# Exploring a minibinder's interface with a DUF7793 protein

Target, a DUF7793 domain-containing protein from Bacteroidota: MDASTTIETTGSIISKFDTEIIKIKFKNDAHVSLDEAIEIADSTIKVCGNQKFLLLIDATEIYGIMDPDAMDYFTNDERLVGLRMAQAMVVDNLPIRLFANIYMRVKKPAGEVKIFGNIDEAIAWLSELRHLVSKS

Starting minibinder, 69 residues: QEEEEEEEEMYDELEEKIAKLLEEKMKEKGGGEDINAIFMRVPQILLQYRPTPEQVEELLEEIKEILSQ

The two are predicted to dock like this:
Amino acid sequence: MDASTTIETTGSIISKFDTEIIKIKFKNDAHVSLDEAIEIADSTIKVCGNQKFLLLIDATEIYGIMDPDAMDYFTNDERLVGLRMAQAMVVDNLPIRLFANIYMRVKKPAGEVKIFGNIDEAIAWLSELRHLVSKS
Amino acid sequence: QEEEEEEEEMYDELEEKIAKLLEEKMKEKGGGEDINAIFMRVPQILLQYRPTPEQVEELLEEIKEILSQ
Repeated sequence: MDASTTIETTGSIISKFDTEIIKIKFKNDAHVSLDEAIEIADSTIKVCGNQKFLLLIDATEIYGIMDPDAMDYFTNDERLVGLRMAQAMVVDNLPIRLFANIYMRVKKPAGEVKIFGNIDEAIAWLSELRHLVSKS
Repeated sequence: QEEEEEEEEMYDELEEKIAKLLEEKMKEKGGGEDINAIFMRVPQILLQYRPTPEQVEELLEEIKEILSQ
């Protein structure tokens, strides 16, 4: 697999952060509909090469939102559920953080999921979880 | 500075209140479909308007009303 793979969607950039972590960076004005959630899911599968991974979602400085059906699609895509061992979401906008926190408590996505206000804390947390995807 | 801290506390309180209402609704049969209505409306309100304390109460009553249907 190519460790430098990067794919750009309408509202995001999906890349390998390192061998175990995939990063999705949302653009500031992203409005993620179901169509784009499907594109993001397909792109994430391509970037991970059908290997287990940890997900870093960088949603800092955004003022857009992901539609409920888009969130449910990305959360419940069976390909991602089987490969995404943990995800950290970085959110620095209070309304968006509130919504994301409520979603996590109510919908309870599979795998380890945590929301951070700081990207360095998210990376540190994911680093504690690298054993979930290495040499299993 | 003081306004930023008060706003953050308001959002923490709002999160807890909404989460409790939704968690109770999820225990009921069919509650998950009612929850989707909340996820369609709450982000639009919060992103479009920064709620005042009075608007927080209105939002909570709207959520309760949706959940009681």

The site on the target is mostly helical. It combines a hydrophobic stretch (Leu94, Pro95, Leu98, Phe99, Ile102, Val106) with charged Arg105 and Lys107, and a neighbouring segment running from Tyr63 to Asp72. The binder meets it with two helices.

All structures and binding outcomes here are computed predictions, with no measurement behind them. Each round mutates the binder and compares it with the baseline, the best design so far.

## Round 1: Glu16Ile and Phe39Tyr

Glu16 forms a salt bridge with target Arg105, while Phe39 lies among target Pro68, Phe99, Ile102, Tyr103, Val106 and Lys107. What do Glu16Ile and Phe39Tyr do?

Result: The design ranks worse, with no reliable placement on the target. Losing a charge pair or burying a hydroxyl could be responsible.

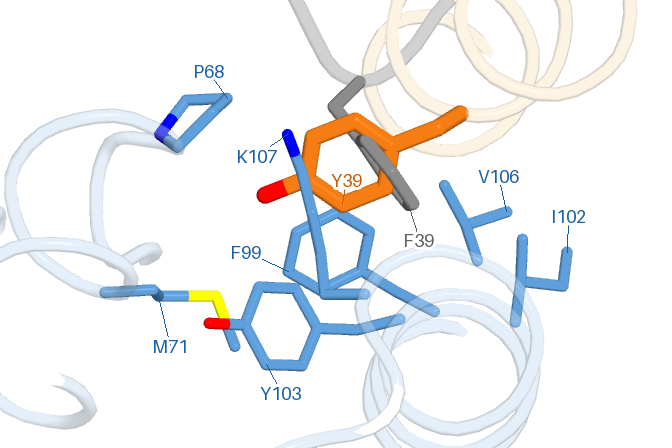
Phe39Tyr near target Phe99, Ile102 and Tyr103, with the old side chain gray, the new one orange and target residues blue. Dashes in these pictures mark polar contacts in a single prediction; the discussion ignores those that don't recur across predictions.

## Round 2: Glu15Trp and Ile18Val

Glu15 rests against target Leu98 and hydrogen-bonds to Asn101, and Ile18 touches target Ile102. How do Glu15Trp and Ile18Val fare?

Result: Binding is predicted to be weaker, and the modelled complex is too uncertain to read. Tryptophan may fit this partly polar spot poorly, or the shorter valine may leave a gap.

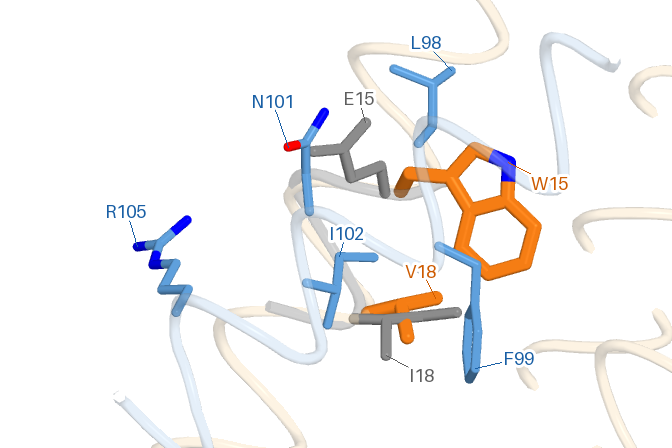
Glu15Trp and Ile18Val beside target Leu98, Asn101 and Ile102.

## Round 3: Glu15Phe and Asn36Trp

Glu15 hydrogen-bonds to target Asn101, and Asn36 to target Lys107. What follows from Glu15Phe with Asn36Trp?

Result: This pair ranks worse and yields no trustworthy binding geometry. Neither aromatic side chain can accept hydrogen bonds as its predecessor does, which may be the cost.

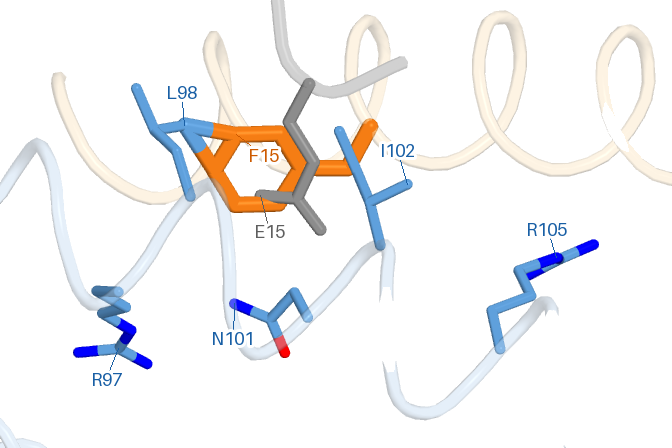
Glu15Phe near target Leu98, Asn101 and Arg105.

## Round 4: Pro43Gln and Gln48Ile

Pro43, in the second helix, touches target Ile65 and Phe99, while Gln48 has no lasting target contact. What is the effect of Pro43Gln and Gln48Ile?

Result: The design is predicted to bind far more tightly and becomes the baseline. Gln43 keeps proline's contacts and hydrogen-bonds to the backbone of target Met66, while Ile48 stays off the interface. Binder Asn36 also gains target Pro68 and Asp69 as partners. The new bonds and a more regular helix without proline are plausible causes, though neither mutation is tested alone.

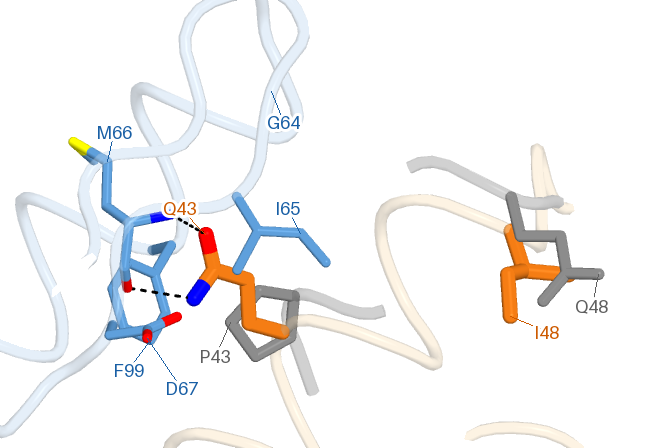
Pro43Gln and Gln48Ile, with target Ile65, Met66 and Phe99.

## Round 5: Asp12Leu and Ile35Lys

Asp12 makes no consistent target contact, and Ile35 only grazes target Val106 and Lys107. How does the binder respond to Asp12Leu and Ile35Lys?

Result: It ranks far worse. Neither new residue engages the target, and binder Asn36 loses its bond to target Asp69. A lysine near target Lys107 may be repelled, but the contacts leave so large a drop unexplained.

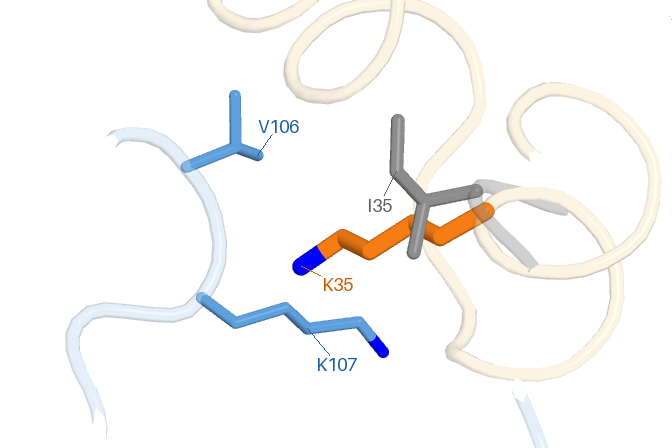
Ile35Lys near target Val106 and Lys107.

## Round 6: Phe39Leu

Phe39 reaches target Pro68, Phe99, Ile102, Tyr103, Val106 and Lys107. What happens with Phe39Leu alone?

Result: Predicted binding is tighter, and the mutation joins the baseline. Leu39 touches only target Pro68, Phe99 and Val106, while binder Leu46 now reaches target Phe99. The smaller side chain may let the helix settle more comfortably, so broader contact need not mean a better fit.

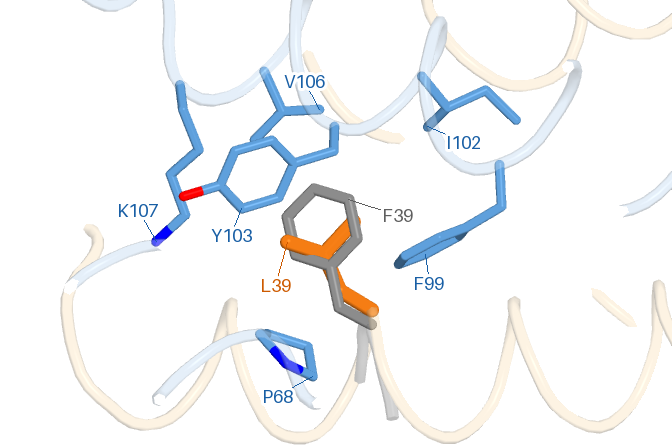
Phe39Leu among target Pro68, Phe99, Tyr103 and Val106.

## Round 7: Asn36Arg and Leu39Tyr

Asn36 now hydrogen-bonds to target Asp69, Asp72 and Lys107, and Leu39 sits against target Pro68, Phe99 and Val106. Where do Asn36Arg and Leu39Tyr lead?

Result: The variant ranks far worse and cannot be placed with confidence. Arginine might suit the aspartates but repel the lysine, and tyrosine puts a ring back at position 39. Either could matter.

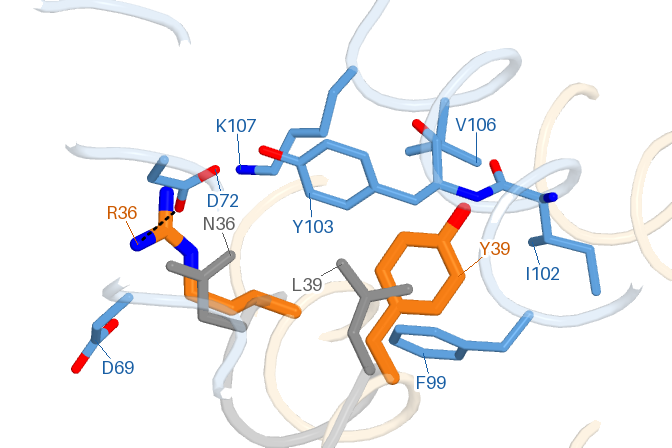
Asn36Arg and Leu39Tyr near target Asp69, Asp72, Phe99 and Lys107.

## Round 8: Glu28Gln

Glu28 lies in a loop, without steady contact with the target. What does removing its charge through Glu28Gln do?

Result: The ranking is about the same, and the baseline stands. Gln28 also stays clear of the target, which probably explains the indifference.

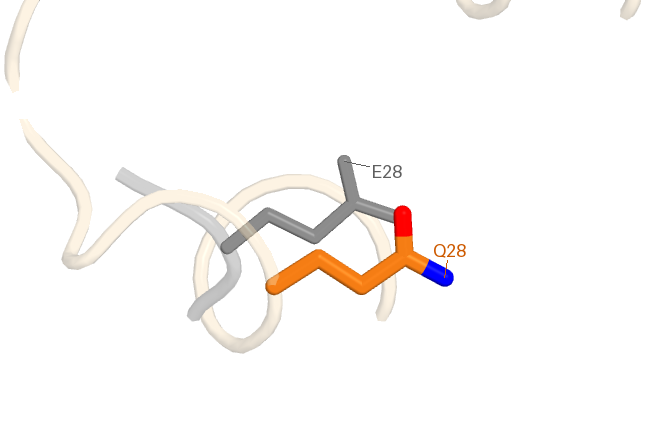
Glu28Gln, with no target residue near enough to draw.

## Round 9: Ile18Met and Met40Leu

Ile18 meets target Ile102, and Met40 spans target Ile65, Asp67 and Pro68. How do Ile18Met and Met40Leu compare?

Result: The design is predicted to bind far more weakly. Met18 still touches target Ile102, but Leu40 keeps only Pro68. Methionine's reach may matter at position 40, although the change at 18 could contribute.

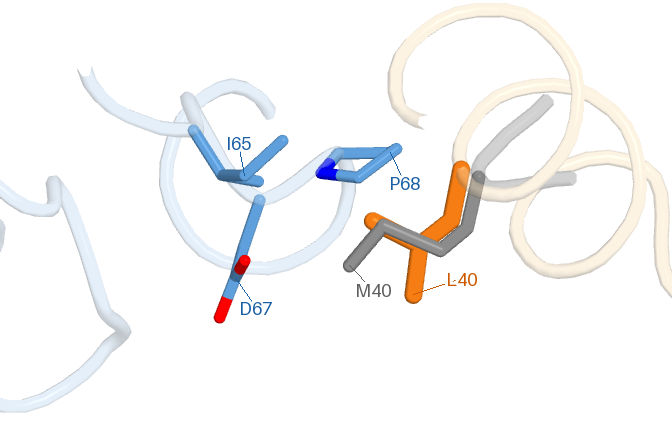
Met40Leu beside target Ile65, Asp67 and Pro68.

## Round 10: Glu23Val and Gln44Asp

Glu23 forms salt bridges with target Arg105 and Lys108, while Gln44 brushes target Ile65. What comes of Glu23Val and Gln44Asp?

Result: They rank far worse. Val23 loses touch with the target, and Asp44 remains marginal. Binder Glu16 also loses its bridge to target Arg105, though binder Glu8 gains one to target Arg97. Disturbed charge pairing or weaker helices may be responsible, since both new residues are poorer helix formers.

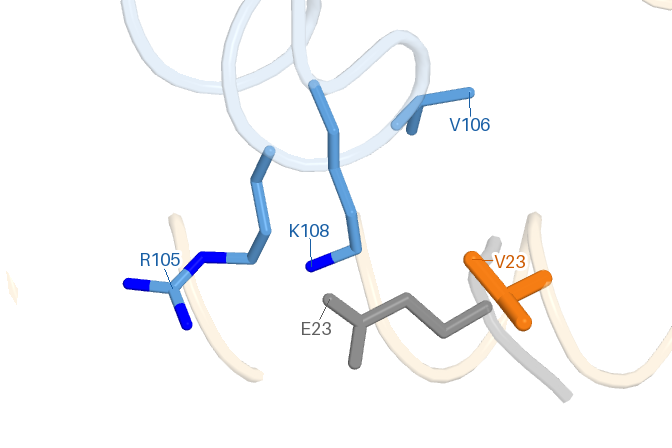
Glu23Val near target Arg105, Val106 and Lys108.

## Round 11: Leu47Phe

Leu47 contacts target Ile65 and Ile96. How does the larger side chain of Leu47Phe fare?

Result: Weaker binding is predicted. Phe47 leaves both isoleucines for target Tyr63, suggesting that the ring does not fit where leucine sits.

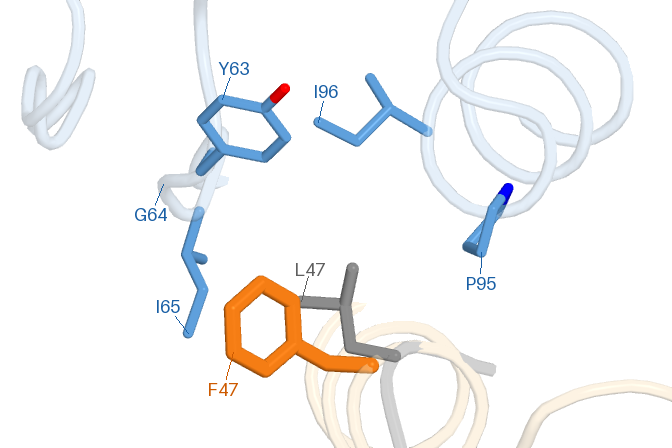
Leu47Phe with target Tyr63, Ile65 and Ile96.

## Round 12: Gln43Asp and Gln44Glu

Gln43 touches target Ile65 and Phe99 and bonds to the Met66 backbone, while Gln44 skims target Ile65. What do the acidic mutations Gln43Asp and Gln44Glu bring?

Result: The design ranks far worse. Asp43 retains only target Phe99 and lies close to target Asp67, while Glu44 makes no stable contact. The lost backbone bond and repulsion between like charges are likely reasons.

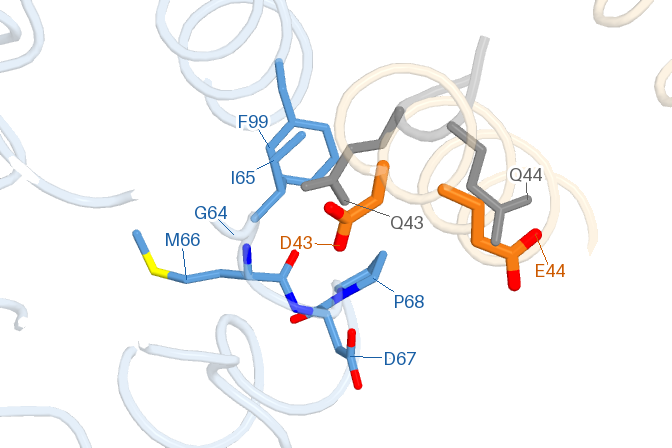
Gln43Asp and Gln44Glu near target Ile65, Met66, Asp67 and Phe99.

## Round 13: Glu15Arg and Leu46Ala

Glu15 lies against target Leu98 and Asn101, and Leu46 against target Leu98 and Phe99. What is the outcome of Glu15Arg with Leu46Ala?

Result: Predicted binding is much weaker. Arg15 adds contact with target Ile102 but brings positive charge near target Arg105. Ala46 touches only target Pro95. Repulsion and lost hydrophobic packing may both contribute.

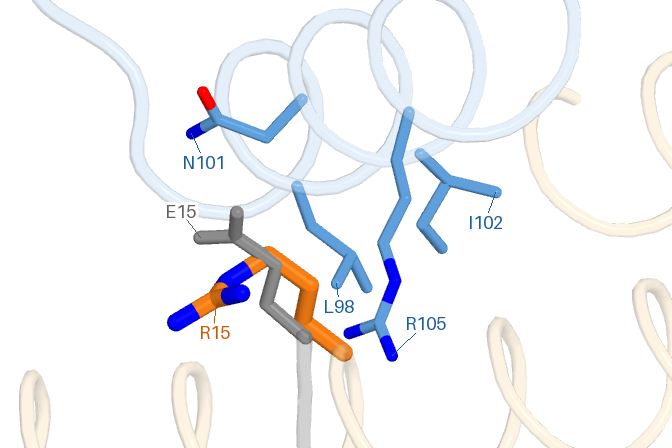
Glu15Arg beside target Leu98, Asn101, Ile102 and Arg105.

## Round 14: Ala19Thr and Leu46Ile

Ala19 touches target Arg105, and Leu46 touches target Leu98 and Phe99. What changes with Ala19Thr and Leu46Ile?

Result: The design ranks better, and both mutations enter the baseline. Thr19 stays against target Arg105. Ile46 keeps leucine's partners and adds target Pro95, which binder Arg50 now reaches too. Fuller packing there may explain the gain, though threonine's share is unknown.

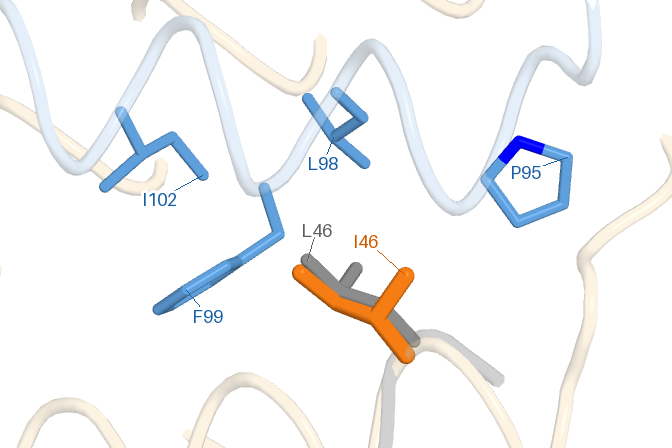
Leu46Ile against target Pro95, Leu98 and Phe99.

## Round 15: Glu28Gln

Loop residue Glu28 still has no regular partner on the target. What does Glu28Gln do on this baseline?

Result: Predicted binding is essentially unchanged, so the baseline keeps Glu28. Glutamine again finds no target contact.

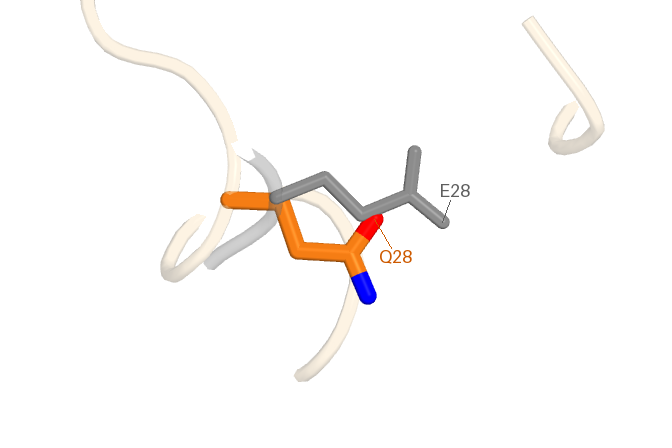
Glu28Gln, with no target residue within drawing distance.

## Round 16: Glu15Trp and Leu39Phe

Glu15 now touches target Leu98 and Asn101 and pairs with Arg105, while Leu39 meets target Pro68, Phe99 and Val106. How do Glu15Trp and Leu39Phe perform?

Result: The pair ranks far worse. Trp15 lies on target Leu98 and Ile102 without a salt bridge. Phe39 regains its broad contacts, but binder Tyr11, Leu14 and Ile35 lose some of theirs. The bulky rings may displace the helices, in keeping with round 6.

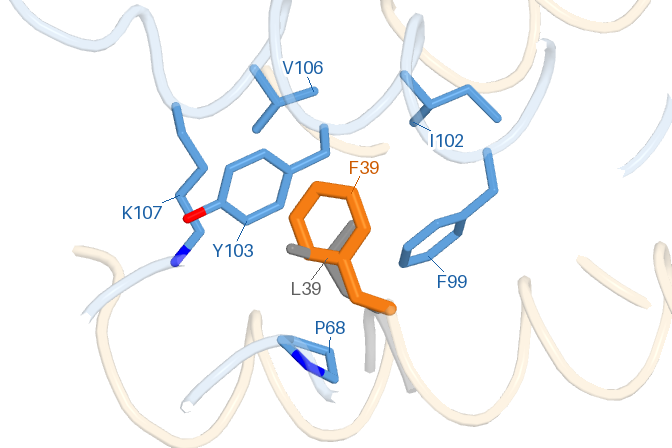
Leu39Phe among target Pro68, Phe99, Ile102 and Tyr103.

## Round 17: Leu39Tyr and Gln43Met

Leu39 and Gln43 both touch target Phe99, and Gln43 also bonds to the target's Met66 backbone. What results from Leu39Tyr and Gln43Met?

Result: The binder is predicted to bind far more weakly. Tyr39 hydrogen-bonds to the backbone of target Phe99 and Tyr103 but leaves Pro68 and Val106. Met43 touches target Phe99 and Ile102, giving up Ile65 and Met66. The new bonds apparently cannot offset the lost hold on that loop region.

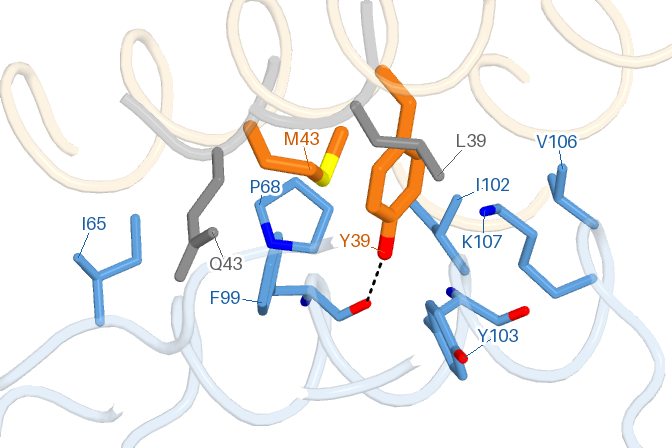
Leu39Tyr and Gln43Met near target Ile65, Phe99, Ile102 and Tyr103.

## Round 18: Leu22Ile and Glu23Gln

Leu22 rests on target Val106, and Glu23 now only brushes target Lys108. What do Leu22Ile and Glu23Gln do?

Result: The design ranks about level, and neither mutation is kept. Ile22 preserves the contact with target Val106, and Gln23 lightly touches target Arg105 and Lys108. With no steady salt bridge at 23 in this baseline, there is probably little to lose.

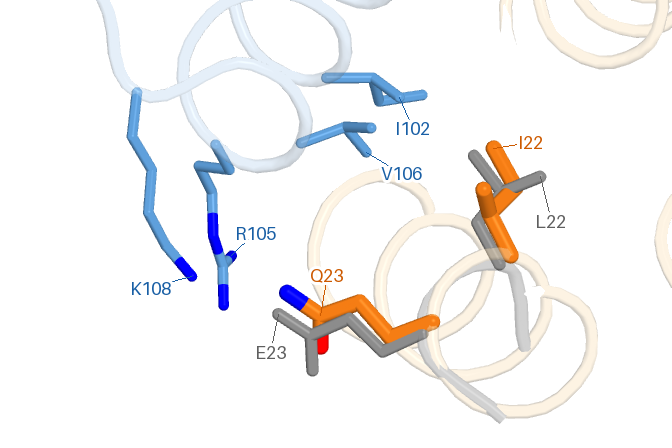
Leu22Ile and Glu23Gln beside target Arg105, Val106 and Lys108.

## The best design

The design from round 14 is best overall: QEEEEEEEEMYDELEEKITKLLEEKMKEKGGGEDINAILMRVQQIILIYRPTPEQVEELLEEIKEILSQ

It carries Ala19Thr, Phe39Leu, Pro43Gln, Leu46Ile and Gln48Ile. It ranks far better than the start, and its interface is predicted with confidence.

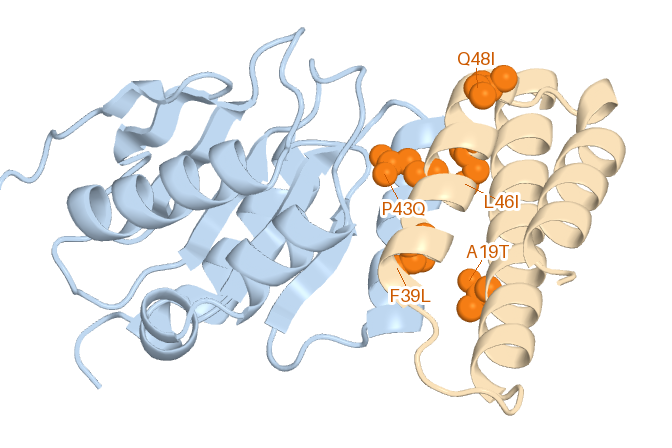
The final complex, with the target pale blue, the binder pale orange and side chains that differ from the start as orange spheres.

## What does this target want from a binder?

The predictions favor hydrophobic side chains of moderate size on the second helix. Binder position 39 does best with leucine against target Pro68, Phe99 and Val106, and position 46 with isoleucine over target Pro95, Leu98 and Phe99. Methionine at 40 and leucine at 47 are preferred to the alternatives tried. On the first helix, Tyr11, Leu14, Ile18, Leu22 and Met26 cover the target's ridge from Leu94 to Val106.

The favored designs also have well-placed polar groups. Binder Gln43 reaches the target's Met66 backbone, Asn36 bonds to target Asp69, Asp72 and Lys107, and Glu15 and Glu16 pair with target Arg105.

The predictions argue against aromatic rings at binder positions 15, 36, 39 and 47, positive charge at 15, 35 or 36, proline or aspartate at 43, and shrinking 46 to alanine. Only the preferences for leucine over phenylalanine at 39 and 47 rest on single mutations; the others are inferred from pairs.